# Minibinder variants against a putative Sigma-70 region 4 type 2 protein from Sporomusaceae

Target sequence, possibly one domain of the protein: MNQYCDDRQASTNEYTVEQITSIIKHYDELYSIVQVTAVNFDKIRSASAINTKEDILCTLVDVDQSIAILSPLQQKILNMLKSGHNSSEICLDLQLNTARLKYTMKRALVFITNYLNADKTAKVRNTGR

Starting minibinder, 63 residues: SVSESAVIFFRIIVNQFFPELPEKVLEQFVKQFKREGFTSEERIAVIKKSLAEIKKYLEKANQ

Structure prediction before any mutation:
């Protein structure tokens, strides 16, 4: 059987919905950490570490752009999630019940995840760029 | 939960910066995020400290 410990590297390159949700919930934290790490960890001797920092920042830009193409209600929901609001706060602010929020948010997160995975696959195949 | 989300988030960061880190070692750092009561600032500080420690670990392993 395959050893996931040895193959835990993100070589598969596909995001799960759970990963995208976590990135959005911790958006400002990720941005802050990446900026500090890029400056303070320049002594990491791997060229992949430098490319990784740029890839994360590009992912955050792509997340912002993917939110912008959602429906207005989905944008409001995901922007509140990005700002650190929990489901109860979102329901109260947007006058949604829990079931409606769950359905609408899941559809948005699935869409974004598929969008980001499709874009990532296209970039890998475009070797001349 | 918040702790589960934080664990996923930390793993994403480590996979991007230190893909060569053995899973057994990563799990030791992940335990820090299974407790409750983190503010955003505390979570950032723990992550920064953990990334520095992982870097030191890998530098020693490469000698």
């Amino acid at each position: 059987m395959n050893q996931y410990c040895d193959d835990r590297q993100a070589s598969t390159n596909e995001y799960t919905v759970e990963q995208i949700t976590s990135i959005i919930k911790h958006y400002d934290e990720l941005y802050s950490i990446v900026q500090v790490t890029a400056v303070n960890f320049d002594k990491i001797r791997s060229a992949s570490a430098i490319n990784t920092k740029e890839d994360i920042l590009c992912t955050l830009v792509d997340v912002d752009q993917s939110i912008a193409i959602l429906s207005p209600l989905q944008q409001k929901i995901l922007n509140m999630l990005k700002s650190g609001h929990n489901s109860s706060e979102i329901c109260l602010d947007l006058q949604l019940n829990t079931a409606r929020l769950k359905y609408t948010m899941k559809r948005a997160l699935v869409f974004i995840t598929n969008y980001l995975n499709a874009d990532k696959t296209a970039k890998v195949r475009n070797t001349g760029r | 939960s918040v702790s589960e989300s934080a664990v996923i988030f930390f793993r994403i960061i480590v996979n991007q910066f230190f893909p060569e880190l053995p899973e057994k070692v990563l799990e030791q750092f992940v335990k820090q995020f299974k407790r409750e009561g983190f503010t955003s600032e505390e979570r950032i500080a723990v992550i920064k400290k953990s990334l520095a420690e992982i870097k030191k670990y890998l530098e020693k392993a490469n000698q």

The target site was mostly helical. It combined nonpolar residues (I23, L30, I33, V36, I56) with polar and charged ones (S22, H26, E29, T52), while loops contributed Y15 and F41.

All structures and outcomes came from computed models of the interface, not from measurement. Mutations refer to the binder, and target residues are labelled as such. Each variant was built on and compared with the incumbent, the best design so far.

## Variant 1: I13V/N15K/Q16K

I13V/N15K/Q16K was predicted to enhance affinity and became the incumbent. The starting binder had no reliable placement on the target. Now V13 packed against target I33, while K16 formed a salt bridge with target D55, hydrogen-bonded to target T52 and T59, and touched target I56. K15 made no persistent contact. No single mutation could be credited.

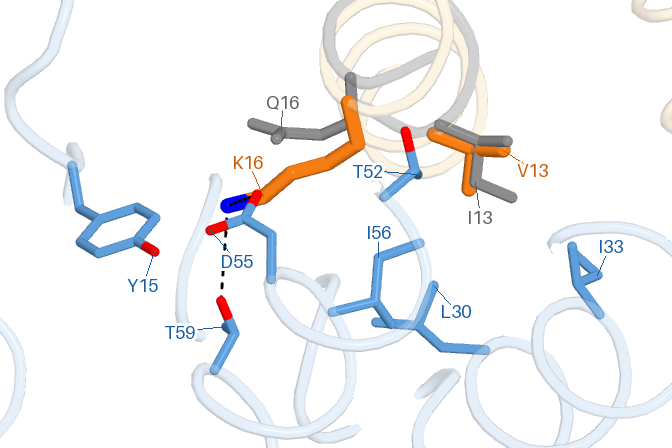
Q16K and I13V near target I33, D55 and I56, with old side chains gray, new ones orange and target residues blue. Each close-up shows one of several predicted models, with close polar atoms joined by dashes; the description keeps to bonds found in a majority of the models.

## Variant 2: V13Y/I47L

Much weaker binding was computed for V13Y/I47L. V13 and I47 had both rested against target I33, and the variant could not be placed confidently. Tyrosine may have been too bulky here, though I47L could also have contributed.

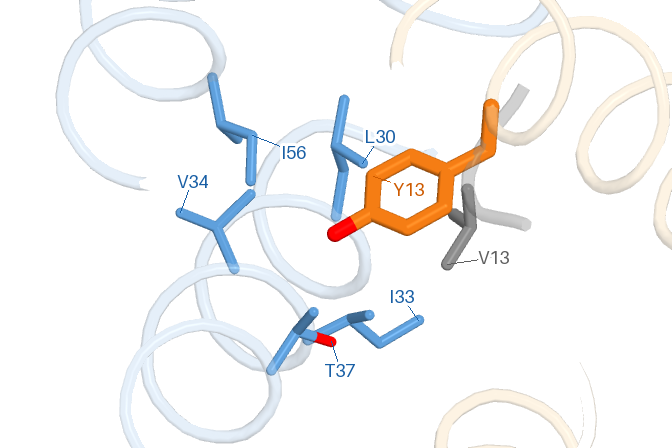
V13Y near target L30, I33 and I56.

## Variant 3: K16Q/K48L

K16Q/K48L was expected to benefit binding, and both mutations were kept. Restoring Q16 gave up the salt bridge to target D55 but preserved a backbone hydrogen bond with target T52. L48, like the lysine before it, lay against target V36, and R43 gained contact with target H26. Leucine plausibly suited the nonpolar valine better, though its effect was not isolated.

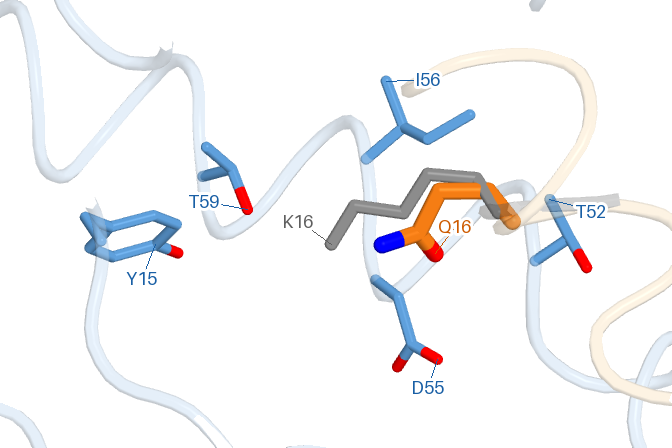
K16Q near target T52, D55 and I56.

## Variant 4: L48Q/A52E

L48Q/A52E reduced predicted affinity. Q48 still reached target V36, but set a polar amide against a nonpolar side chain, probably a poorer match. E52 lost alanine's grazing contact with target F41, and R43 no longer packed against target H26.

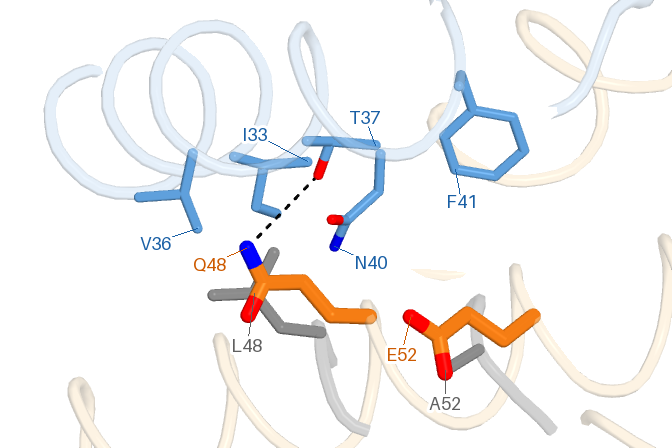
L48Q and A52E near target V36 and F41.

## Variant 5: F9L/Q16K/S40H

Computed binding for F9L/Q16K/S40H was far weaker, with no reliable pose. F9 had nestled among target H26, E29, L30 and I33, and S40 had hydrogen-bonded to target E29. Since an earlier incumbent had accommodated K16, the other two mutations seemed the likelier causes.

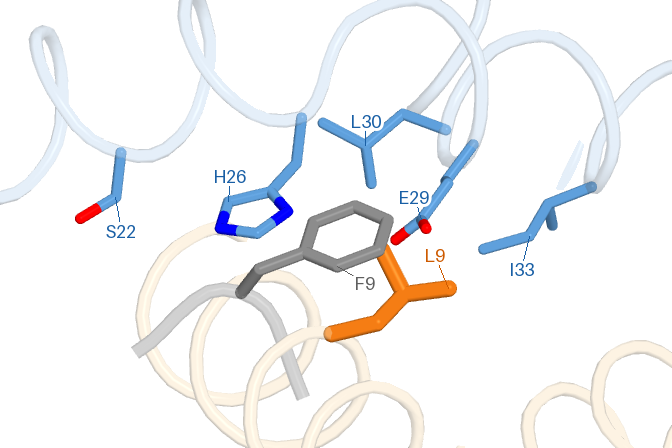
F9L near target H26, L30 and I33.

## Variant 6: F9I/I12S/F17I

F9I/I12S/F17I was predicted to be highly detrimental, leaving the binder's placement uncertain. Beyond the F9 patch, I12 had covered target Q19 and I23, and F17 had met target T37, F41, T52 and I56. Shrinking all three side chains probably removed too much nonpolar surface.

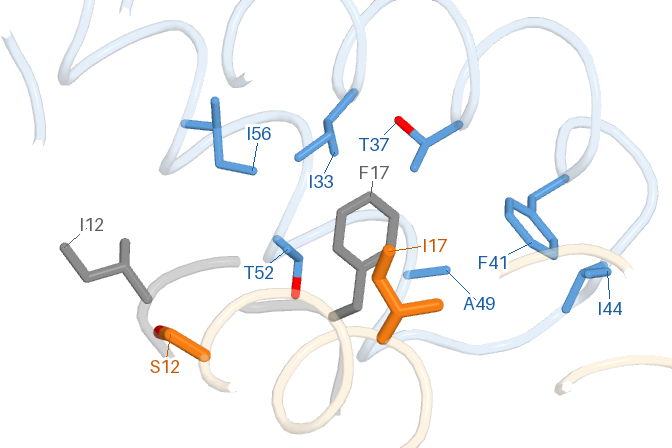
F17I and I12S, with target T37, F41, T52 and I56.

## Variant 7: I12K/S40Q

I12K/S40Q sharply lowered modelled affinity, and no dependable pose emerged. Lysine brought a charge to the position facing target I23, while glutamine may have been too long to reproduce serine's hydrogen bond with target E29. Either could have been responsible.

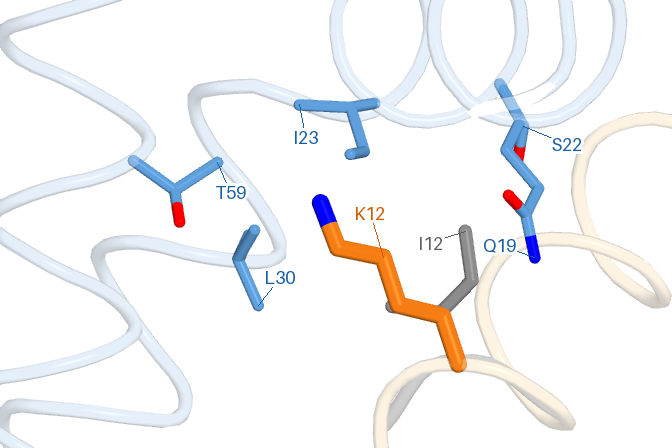
I12K laid onto the incumbent's pose, near target Q19 and I23.

## Variant 8: F17L/S40R

Much weaker binding was computed for F17L/S40R. L17 kept target T37 and T52 but lost target F41 and I56. R40 touched target E29 without serine's hydrogen bond, so opposite charge alone was apparently no substitute. The backbone hydrogen bond between Q16 and target T52 also disappeared.

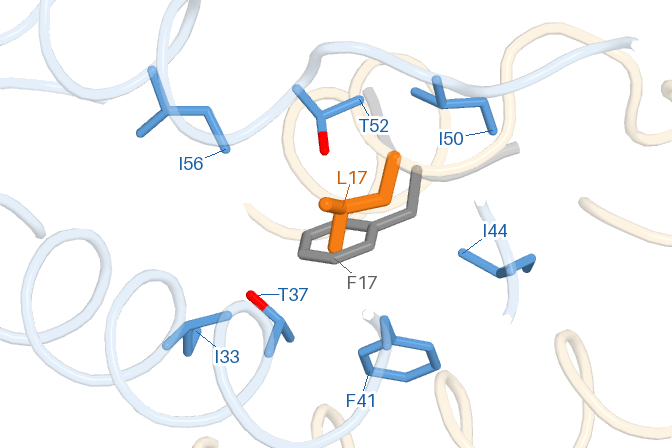
F17L near target T37, F41, T52 and I56.

## Variant 9: S5L/S40Y

S5L/S40Y was expected to harm binding severely and could not be placed reliably. S5 had hydrogen-bonded to target S22 and H26, and S40 to target E29. Larger side chains probably fitted these close polar contacts poorly.

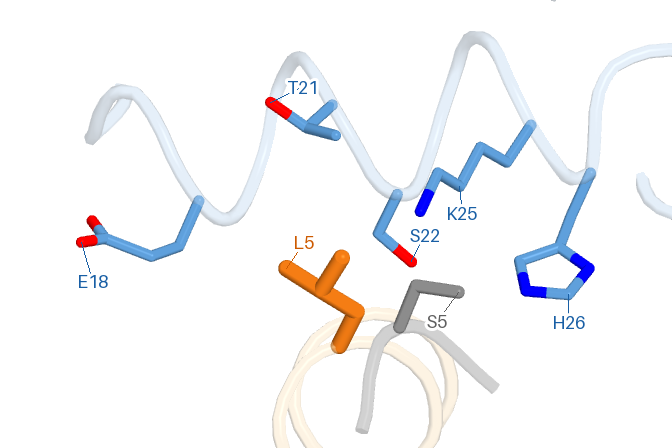
S5L near target S22 and H26.

## Variant 10: V13F/R43A

V13F/R43A greatly reduced predicted affinity and left the pose unresolved. Alanine could not replace R43's salt bridge with target E29. Phenylalanine may also have crowded target I33, as suspected for tyrosine, though neither aromatic mutation at position 13 was tested alone.

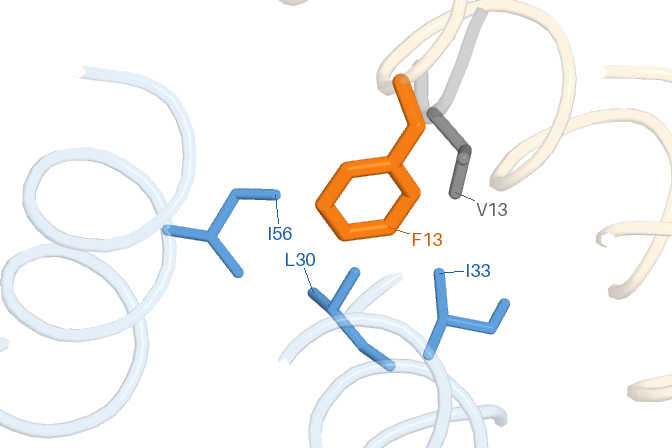
V13F laid onto the incumbent's pose, near target L30, I33 and I56.

## Variant 11: A6L/I44E/A52T

Computed binding for A6L/I44E/A52T was far weaker, and the pose changed. I44 had packed against target E29 and I33, whereas E44 lay against target S32, I33 and V36. L6 lost a faint contact with target H26, and T52 met target S48 and A49 instead of F41. Repulsion between E44 and target E29 may have driven the shift.

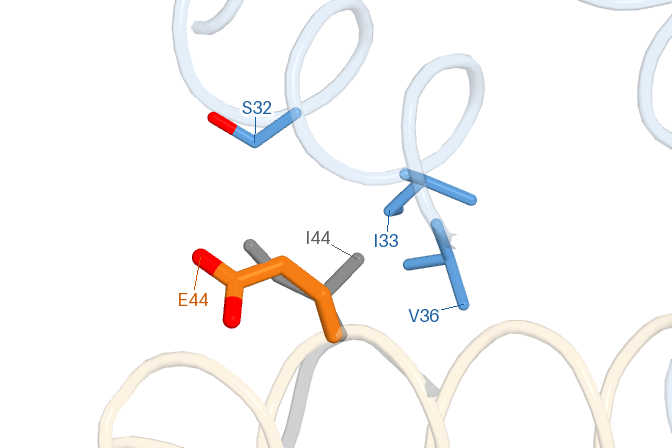
I44E near target S32, I33 and V36, with the old binder laid onto the new pose.

## Variant 12: I8H/I12L

I8H/I12L was predicted to be strongly detrimental, with no trustworthy placement. I8 had lain along target E18, Q19 and S22, and I12 against target Q19 and I23. Leucine preserved nonpolar character, so its different branching or the more polar H8 might have been responsible.

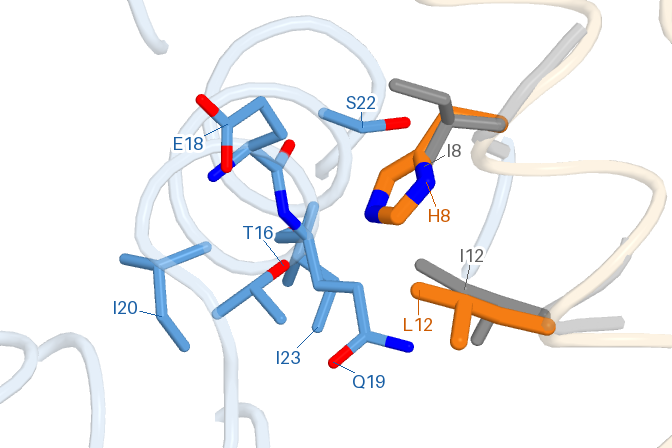
I12L and I8H laid onto the incumbent's pose, near target E18, Q19, S22 and I23.

## Variant 13: E4P/F9L

E4P/F9L markedly reduced modelled affinity. L9 retained target H26 and L30 but no longer reached target E29 or I33, suggesting that the phenyl ring filled this patch better. Neither E4 nor P4 held a target contact, although proline could have disturbed the first helix.

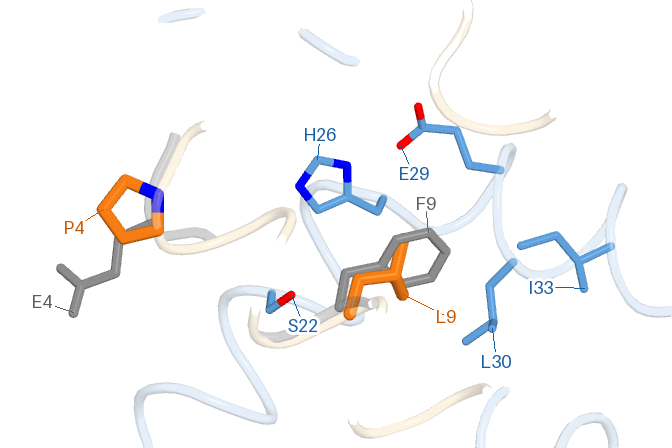
F9L and E4P, with target H26, E29, L30 and I33.

## Variant 14: I12W/A52K

Much tighter binding was computed for I12W/A52K, which became the incumbent. W12 kept isoleucine's contacts with target Q19 and I23 and extended to target Y15, L30 and I56. K52 packed against target F41, which alanine had only grazed. F9 lost a backbone hydrogen bond with target S22. The broad indole ring plausibly buried more nonpolar surface, but its contribution could not be separated from lysine's.

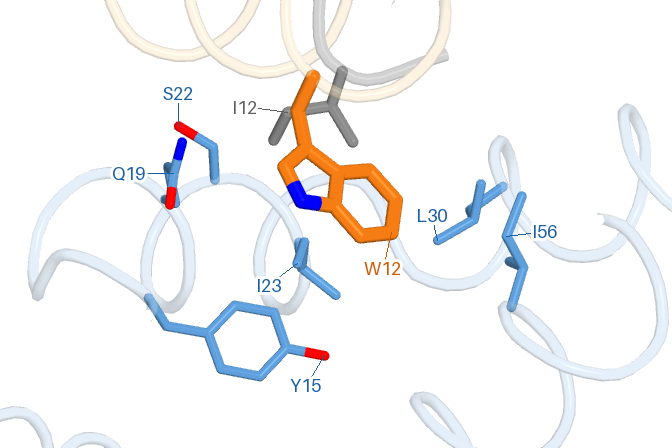
I12W near target Y15, I23, L30 and I56.

## Variant 15: I8V/Q16F/L51R

I8V/Q16F/L51R was expected to impair binding greatly, and its pose was uncertain. It shortened I8 beside target Q19, replaced Q16 with a ring beside target I56, and introduced a charge where L51 had met target F41. Any of these could have disrupted packing.

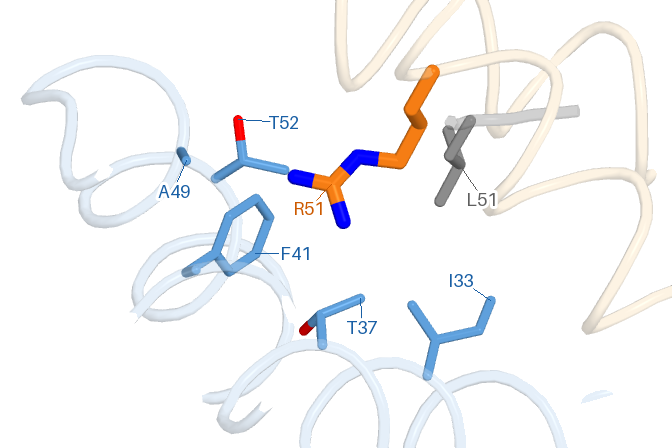
L51R near target T37 and F41.

## Variant 16: F17L/E20D

F17L/E20D lowered predicted affinity. L17 held target T52 and I56 but lost target T37, while binder K55 gained a hydrogen bond to the backbone of target N40. Loop position 20 made no lasting contact in either form, so the smaller side chain at 17 seemed the likelier cause.

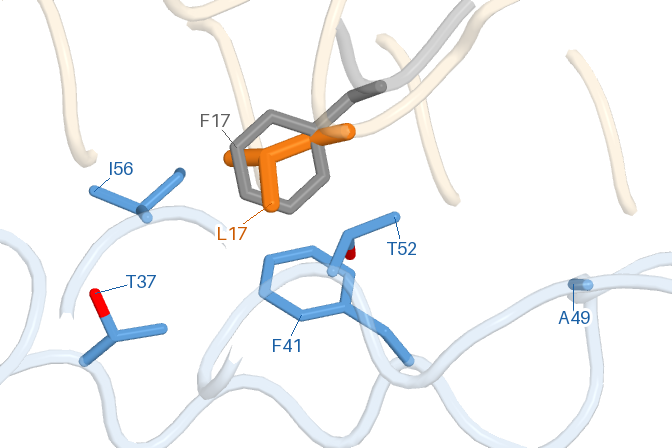
F17L near target T37, T52 and I56.

## The final design and the target's preferences

Variant 14 was best overall, with far better predicted binding than the start. Its net mutations were I12W/I13V/N15K/K48L/A52K.

Final sequence: SVSESAVIFFRWVVKQFFPELPEKVLEQFVKQFKREGFTSEERIAVILKSLKEIKKYLEKANQ

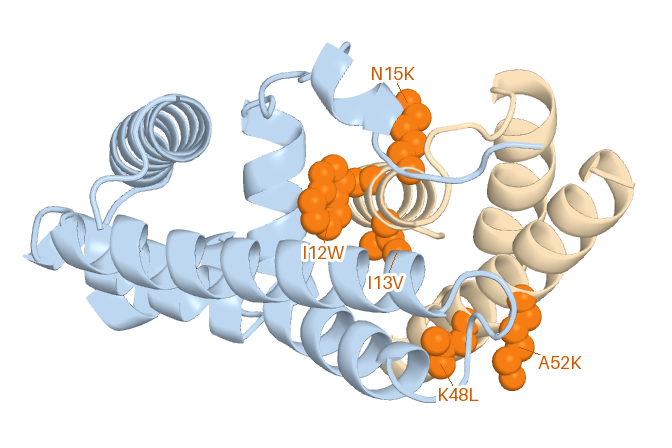
The final complex, with the target pale blue, the binder pale orange and side chains differing from the start as orange spheres.

Because mutations came in groups, preferences at individual positions remained inferences. On the binder's first helix, the predictions favored large aromatics: F9 against target H26, L30 and I33, W12 spanning target Y15, I23 and I56, and F17 against target T37, T52 and I56. I8 and Q16 added packing, while position 13 did best with a compact valine.

On the third helix, they favored aliphatic I44, I47, L48 and L51 along target I33, V36 and F41, with K52 also reaching that ring. The favored polar contacts came from small serines, S5 at target S22 and H26 and S40 at target E29, together with R43's salt bridge to the same glutamate.

The predictions disfavored variants with smaller side chains at binder positions 9 or 17, aromatics at 13, bulk at 5 or 40, replacement of I8 or R43, or polar or charged residues at 12, 44, 48 or 51.